Target, a CHRD domain-containing protein from Actinopolymorpha pittospori (possibly a single domain of it): MALTAVAATVLSAPSSLAGTAEQFTVPFSGDQVVPGPGDPDGAGGVFVALGTKTGTFCFFIDTANISTPLTAVHLHRGVRGQVGEVVVDLYGPSTDPDVSGCLDLGREQARDIRQDRGNYYIDMHSEEFPDGALRAQLG

Starting design, an 86-residue minibinder: MELPYEAPAENVEYLEETDDTVTVRADLTDEDGDVVLTLTATATRTVDAAPATGTTDDGRPVSVIVVFDDDGRVEAVYVDPARLLQ

Predicted starting complex, target first:
């Protein structure tokens, strides 16, 4: 394993076709919400497991200091600071802000997210913040 | 602002498996390495990730994501911490 630094030379080739699931965690905050601000006191994070072989997108969300009910949780296409289109509804209305799930996005969508995480975000809407309480850029 | 922890569960053990499902036992540990929660979870076998329905030793339902390797073996178990903090 100490020789894996030499693998960086191997990885001059892109890993865009990696077939294994990718896991990552990104932070939620209100100041990422556009147009904003979102919830100034709210915070949290989302864990994602992204499977490009089956197109599976799994997540769980942990939050603090946001009000319920949530009205929606969306995956959007959009870079930081931009408003983008909804790709999919990740979760519906909920009195529990700490939600989880898995969805089949299809392989093409899953691969695009893996290759370009910075062009995607998750946001959480609530009755108090119907235009967005928290946002988490995926990359 | 606290961010969710991304560390997988530890001490993962297969309790039962078929061609279609796996049932595992796993532990969550704190920063000192002490077990704070033990759970059992069952997932449908796949080659990426799958949701699992889990139960803690003290009987609470818990949401789990199981990550599989290319051979359909469990590679990691992630537990939804939001449910554990309620």
């Amino acid at each position: 394993m100490a020789l894996t630094a030499v693998a960086a030379t191997v990885l001059s080739a892109p890993s865009s076709l990696a077939g294994t699931a990718e896991q990552f965690t990104v932070p939620f905050s209100g100041d990422q919400v556009v147009p904003g601000p979102g919830d100034p006191d709210g915070a949290g994070g989302v864990f994602v497991a992204l499977g490009t072989k089956t197109g599976t997108f799994c997540f769980f969300i942990d939050t603090a200091n946001i009000s319920t009910p949530l009205t929606a949780v969306h995956l959007h296409r959009g870079v930081r600071g931009q408003v983008g289109e909804v790709v999919v509804d990740l979760y519906g209305p909920s009195t529990d802000p700490d939600v989880s799930g898995c969805l089949d996005l299809g392989r093409e969508q899953a691969r695009d997210i893996r290759q370009d995480r910075g062009n995607y975000y998750i946001d959480m809407h609530s009755e108090e913040f119907p235009d967005g309480a928290l946002r988490a850029q995926l990359g | 602002m606290e961010l969710p922890y991304e560390a997988p569960a530890e001490n993962v053990e297969y309790l039962e498996e078929t061609d279609d499902t796996v049932t595992v036992r796993a532990d969550l540990t704190d920063e000192d390495g002490d077990v704070v929660l033990t759970l059992t979870a069952t997932a449908t076998r796949t080659v990426d990730a799958a949701p699992a329905t889990g139960t803690t030793d003290d009987g609470r339902p818990v949401s789990v994501i199981v990550v599989f390797d290319d051979d359909g073996r469990v590679e990691a178990v992630y537990v939804d911490p939001a449910r554990l903090l309620q």

The site was mostly strand surface, with the target's Phe47, Cys58 and Phe60 forming a hydrophobic patch under binder Ile65. To one side, binder Asp48 hydrogen-bonded to the target loop containing Lys53 and Thr54, and binder Asp70 formed a salt bridge with Lys53. To the other lay the target's acidic Asp62, Asp96 and Asp98, with Asp96 paired to binder Arg83. All structures and outcomes here were computed, and none was measured. Edits always refer to the binder, and each variant was made from and compared with the running best, initially the starting design.

D48N was predicted to bind far more weakly. Binder Asp48 had lain against the target's Gly51, Lys53 and Thr54, hydrogen-bonding to the backbone of the latter two and to the Thr54 side chain. With Asn, the complex could not be modelled reliably. Asn is nearly the same shape as Asp but neutral, which suggested that the loop needed a charged acceptor for its backbone NH groups.

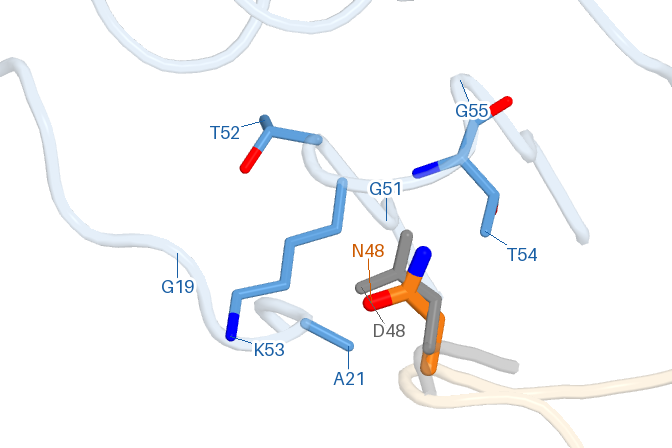
D48N laid onto the earlier pose near target Gly51, Lys53 and Thr54, with the old side chain gray, the new one orange and target residues blue. In every panel, a dashed line is a polar contact in that particular model; the description keeps to bonds found in a majority of the models.

D48W/P51Q was strongly disfavored by the calculation. It removed both the carboxylate at the target loop and the proline, on a binder strand, that had touched target Cys102. No dependable binding arrangement emerged, and the two edits could not be separated from this variant alone.

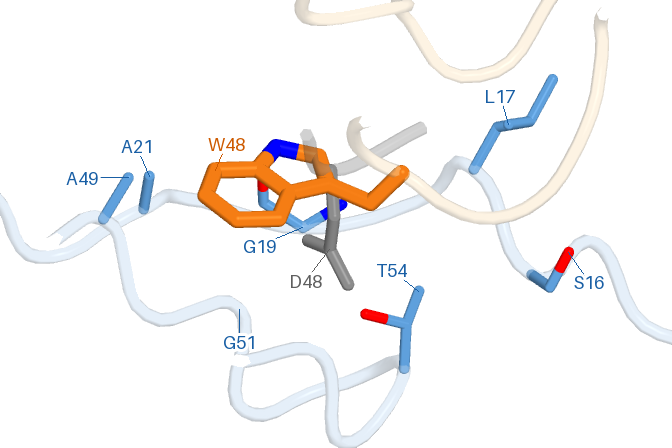
D48W with target Ala21, Ala49, Gly51 and Thr54.

With L3W/E6D, predicted binding was essentially unchanged. In the binder's N-terminal loop, Leu3 had rested on target Pro27, whereas Trp3 lay against Gly45 and Asp62. The shorter Asp6 only grazed target Thr25, which Glu6 had contacted. This end of the binder seemed able to trade contacts at little net cost. The edits were not kept.

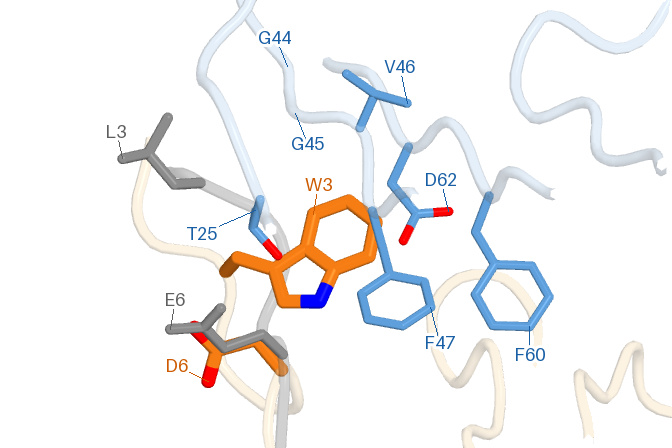
L3W/E6D with target Thr25, Gly45, Phe47 and Asp62.

D48W alone was expected to be a much weaker binder, and it could not be placed on the target with any certainty. This edit was therefore sufficient for a large loss without P51Q. A bulky indole offers nothing like the carboxylate oxygens that had engaged target Lys53 and Thr54.

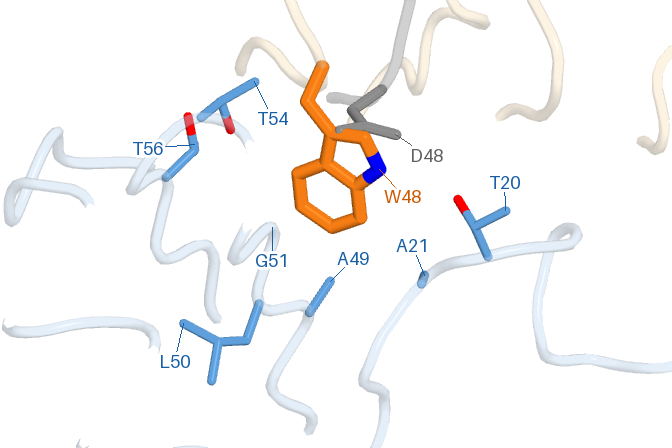
D48W with target Ala49, Gly51, Thr54 and Thr56.

E2Y/Y78L reduced predicted binding. Binder Glu2 had hardly reached target Gly44, while Tyr2 contacted and hydrogen-bonded to Asp62. On a binder strand, Leu78 kept the contact with target Phe47 but lost the one Tyr78 had made with Gln23. Binder Arg83 gained contact with target Asp98, but binder Leu3, Pro4 and Glu6 left target Pro27, Gly45 and Thr25, respectively. The losses apparently outweighed the gains, though neither edit was isolated.

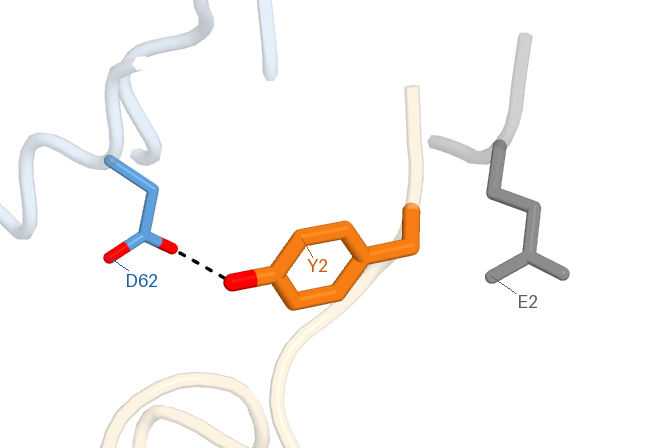
E2Y beside target Asp62, with the old binder laid onto the new pose.

Predicted binding was greatly reduced by E6P/D80Y. Binder Glu6 had met target Thr25, and Asp80, in a binder loop, had met Phe60. The variant gave no trustworthy model of the complex. Proline could have disturbed the binder's first strand, or tyrosine could have crowded the interface.

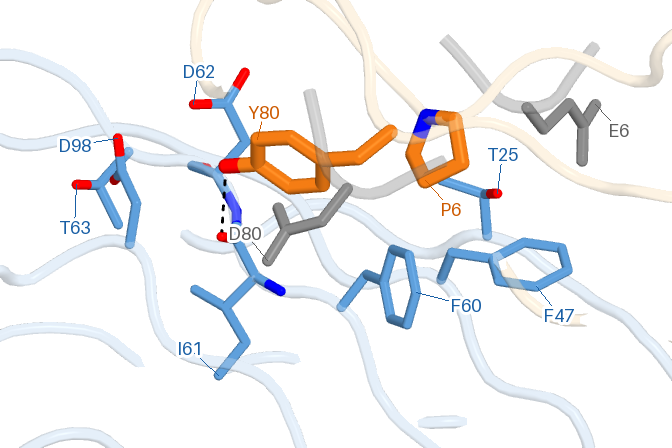
E6P/D80Y with target Thr25, Phe47, Phe60 and Asp62.

E6K/D80T left predicted binding about the same. Binder Thr80 stayed against target Phe60 and added a hydrogen bond to Asp62, a sensible partner for a hydroxyl. Lys6, however, made no lasting contact with the target, and binder Leu3 and Pro4 came away from target Pro27 and Gly45. These changes may have cancelled out, and the starting design remained the running best.

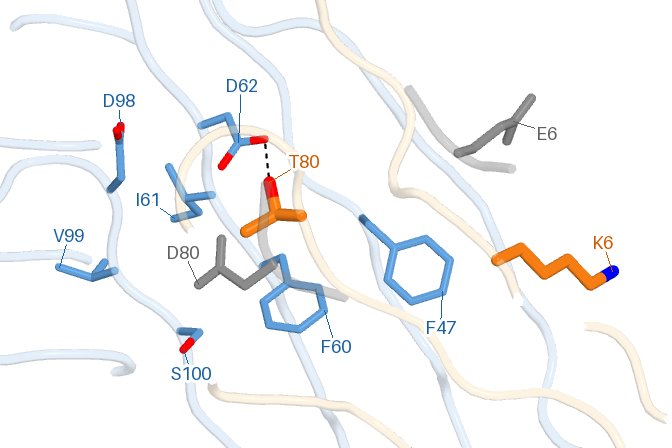
D80T, from E6K/D80T, with target Phe47, Phe60 and Asp62.

D48T was predicted to bind much more weakly. In place of Asp48's hydrogen bonds to target Lys53 and Thr54, no reliable interface was found. Threonine is small and polar, but its lone neutral hydroxyl was apparently no substitute for a carboxylate.

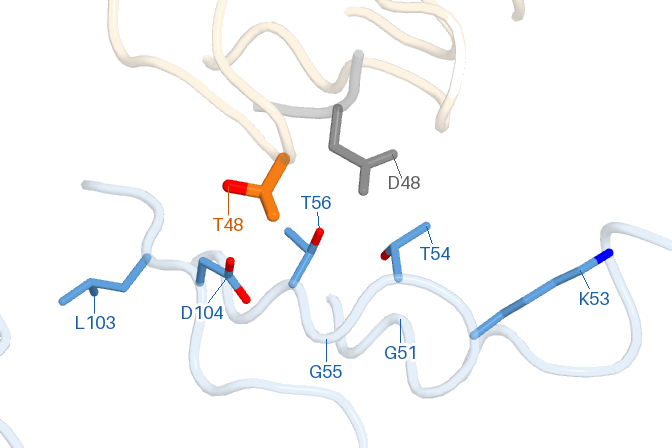
D48T with target Gly51, Lys53, Thr54 and Gly55.

D48E was disfavored by the calculation, though less severely than the neutral replacements. Binder Glu48 preserved the contacts with target Gly51, Lys53 and Thr54 and added a hydrogen bond to the Thr52 backbone. But the binder shifted, and its N-terminal segment lost contacts with target Thr25, Pro27 and Gly45. The charge seemed to suit the loop, while the extra methylene may have displaced the rest of the binder.

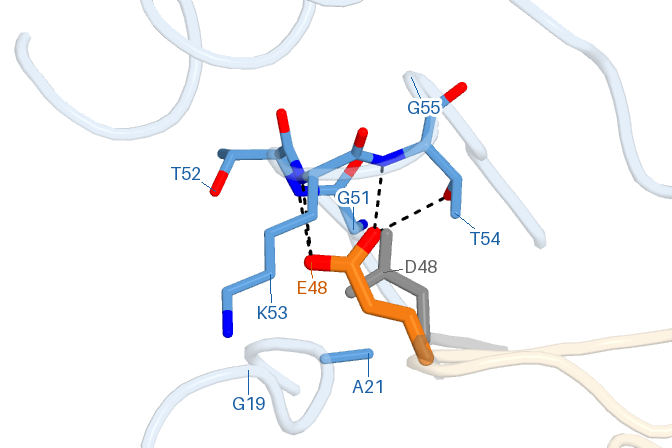
D48E with target Gly51, Thr52, Lys53 and Thr54.

For D80F, predicted binding was sharply reduced. Binder Phe80 reached target Phe47 as well as Phe60, and binder Met1 gained contact with target Gly45. Yet binder Ile65 lost target Phe59, and Leu3 and Pro4 lost Pro27 and Gly45. An aromatic ring looks well matched to this patch, but it probably took up too much room. That would also fit the results for the variants containing Tyr80 and the smaller Thr80.

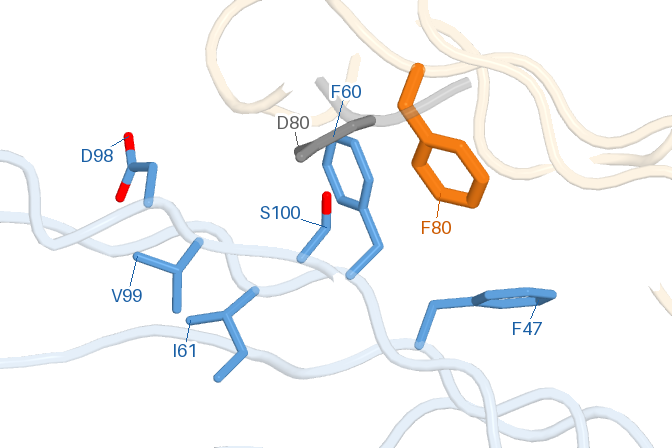
D80F with target Phe47, Phe60 and Asp98.

P4V/V79A improved predicted binding. Binder Pro4 had lain on target Thr25 and Gly45, whereas Val4 sat against Phe47 and Phe60. Binder Leu3 moved from target Pro27 to Gly45, Val46 and Phe47, and Glu6 lost Thr25. Strand position 79 only brushed target Phe60, as either Val or Ala. Covering the exposed aromatic rings with aliphatic side chains was a plausible source of the gain, although neither edit was tested alone. Both were carried forward in the new running best.

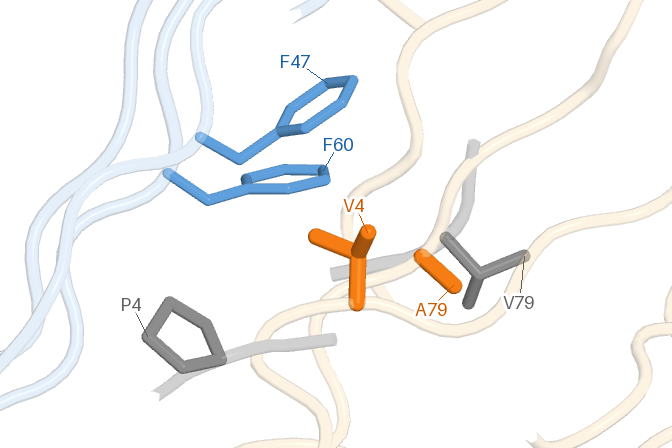
P4V/V79A with target Phe47 and Phe60, the old binder laid onto the new pose.

A79N was expected to be a weaker binder. Like Ala79, binder Asn79 scarcely reached target Phe60, and binder Asp70 gained a contact with target Gly19. These contacts did not explain the loss. Asparagine may simply have suited the binder's own strand less well.

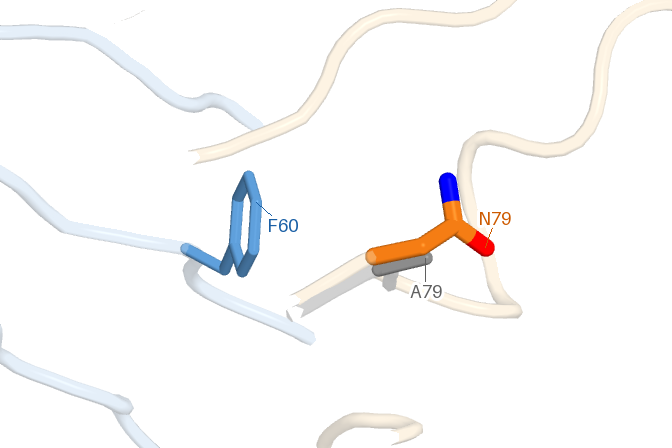
A79N with target Phe60.

P51L was predicted to bind more tightly. Binder Pro51 had touched only target Cys102, while Leu51 extended over Ser100, Gly101 and Cys102. Nearby, binder Asp48 gained hydrogen bonds to the backbone of target Gly55 and Thr56, and another from its own backbone to Thr54, although binder Val47 lost Lys53. Leucine likely filled the space that glycine leaves on the target's surface, and it also restored a backbone NH to the binder strand. The edit joined P4V/V79A in the running best.

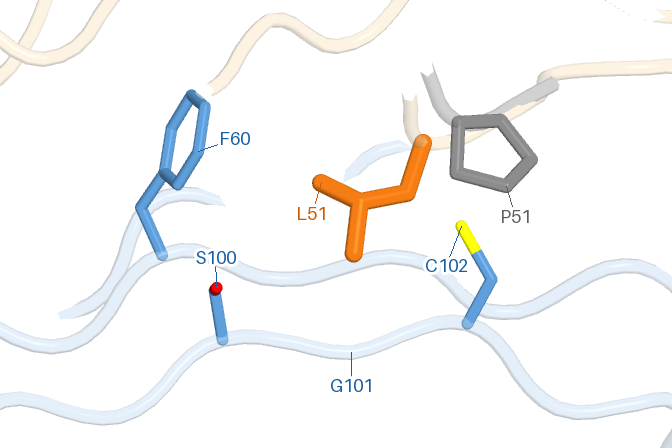
P51L with target Ser100, Gly101 and Cys102.

The calculation heavily disfavored D48W/L51N. Binder Trp48 touched target Gly51, Thr54 and Thr56 but made none of Asp48's hydrogen bonds to the stretch from Thr52 to Thr56. Asn51 made only glancing contact where Leu51 had sat. The binder shifted, and its Leu3 left target Thr25, Gly45 and Val46. Given its earlier result alone, D48W could account for much of this loss.

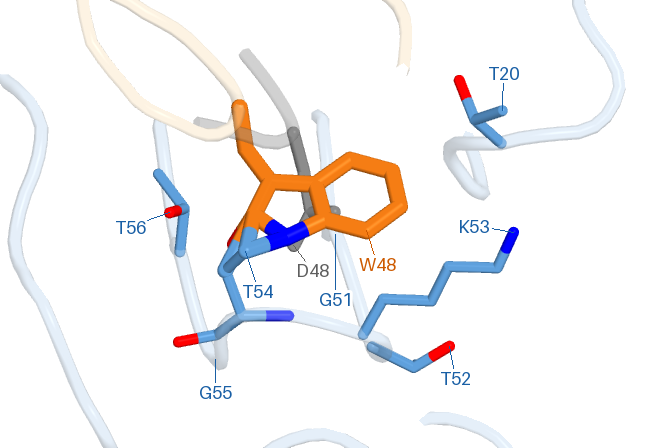
D48W, from D48W/L51N, with target Gly51 through Thr56.

With A49I/L51Q, predicted binding was reduced. Binder Ala49, on the strand just after Asp48, had been at the edge of contact. Ile49 reached broadly across target Ala21, Ala49, Leu50, Gly51, Thr56 and Cys58. Binder Gln51 kept target Gly101 and Cys102 but lost Ser100, and Asp48 lost its hydrogen bonds to the target's Gly55 and Thr56 backbone. Either crowding by isoleucine or the polar replacement for leucine could have been responsible.

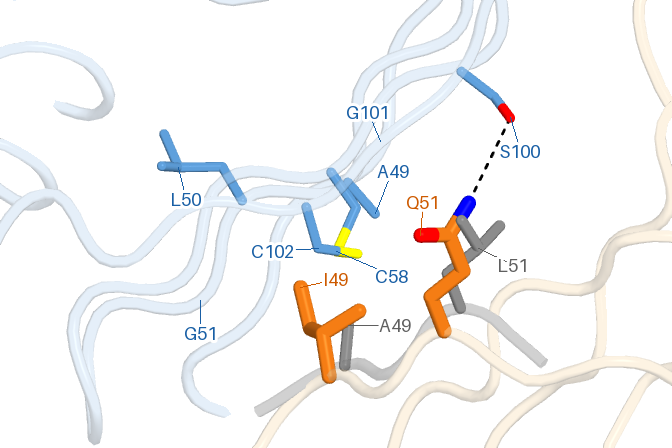
A49I/L51Q with target Ala49, Gly51, Cys58, Gly101 and Cys102.

Y78S was predicted to bind more weakly. In the running best, binder Tyr78 had lain against target Phe47 and Gln23 and hydrogen-bonded to the latter. Ser78 retained only the Phe47 contact. Binder Val67 gained contact with target Ala21 and Gln23, but Asp48 lost hydrogen bonds to Thr54 and Thr56. The earlier Leu78 had also missed Gln23, suggesting that tyrosine's reach mattered.

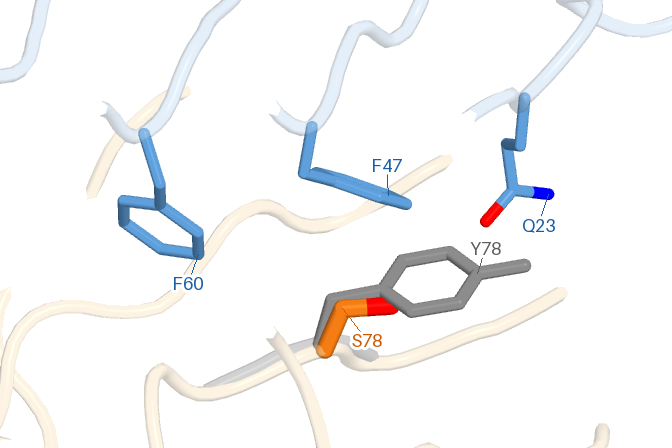
Y78S with target Gln23, Phe47 and Phe60.

A49E/S63P was expected to be a far weaker binder. Binder Glu49 pressed against target Ala49, Thr56 and Cys58 and hydrogen-bonded to the Gly51 backbone, while Pro63 touched Phe60 as Ser63 had. Binder Asp48 lost hydrogen bonds to target Thr54 and Thr56, and Asp70 exchanged its backbone hydrogen bond to Lys53 for a salt bridge. Burying a charge beside Asp48 and putting proline into a binder strand were both plausible costs.

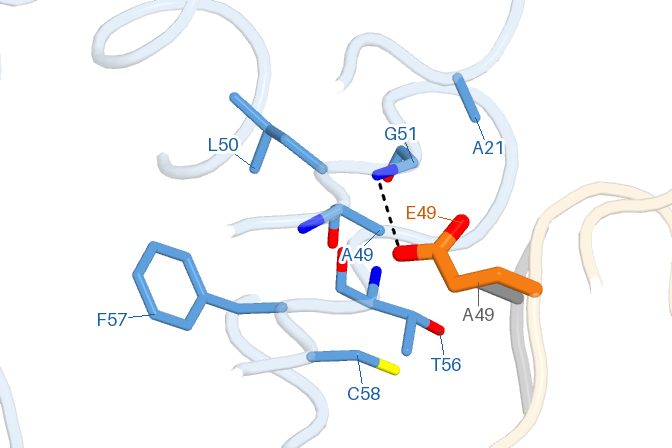
A49E, from A49E/S63P, with target Ala49, Gly51, Thr56 and Cys58.

D48E, now made alongside Val4, Ala79 and Leu51, again reduced predicted binding. Binder Glu48 kept the hydrogen bonds to the target backbone from Thr52 to Thr56 and added one to the Thr56 side chain. It lost close contact with Thr54 and the bond from its own backbone to that residue, while binder Asp70 again switched to a salt bridge with Lys53. As before, the longer side chain seemed to satisfy the loop at some cost to the surrounding fit.

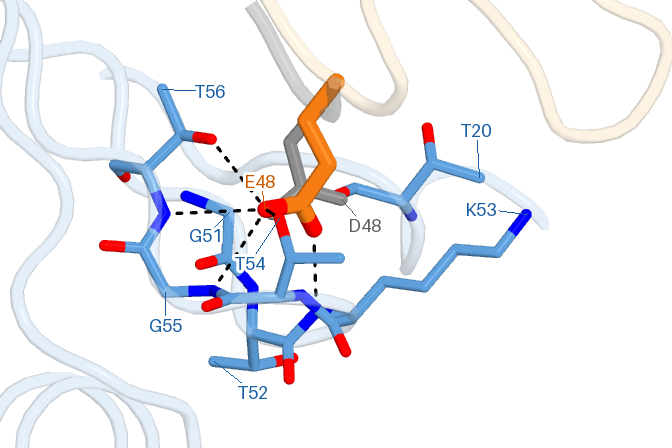
D48E with target Gly51 through Thr56.

The best design overall carried P4V/P51L/V79A. It had a confidently modelled interface and was predicted to bind much more tightly than the starting design.

Final sequence: MELVYEAPAENVEYLEETDDTVTVRADLTDEDGDVVLTLTATATRTVDAALATGTTDDGRPVSVIVVFDDDGRVEAVYADPARLLQ

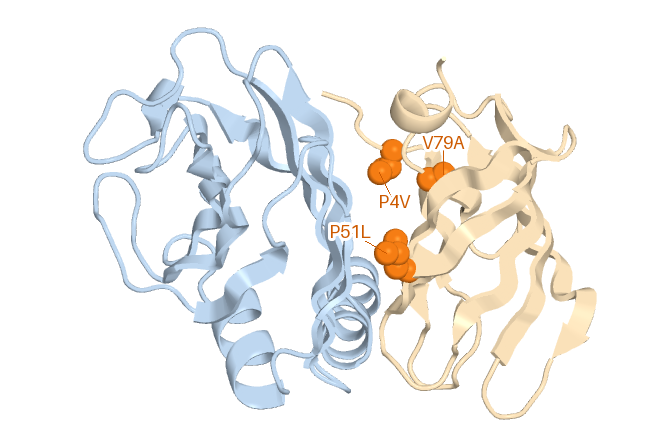
The final complex, with the target pale blue, the binder pale orange and side chains that differ from the start as orange spheres.

Above all, the predictions favored Asp at binder position 48, holding a short carboxylate against the target backbone from Thr52 to Thr56. Glu was disfavored there, and Asn, Thr and Trp far more so. They also favored Leu51 over the target's Ser100 to Cys102, and Tyr78 spanning target Gln23 and Phe47. In the best model, aliphatic side chains at binder positions 3, 4 and 65 covered the patch around target Phe47 and Phe60, and binder Arg83 paired with target Asp96, though Ile65 and Arg83 were never varied.

The calculations argued against an aromatic ring at binder position 80 and Asn at 79. Larger residues at 49, polar residues at 51 and proline at strand positions 6 and 63 appeared only in disfavored pairs of edits, so the case against each was less certain. Several variants gained local contacts yet were predicted to bind more weakly, so added bulk looked worthwhile only where Asp48 and the hydrophobic patch both stayed well seated.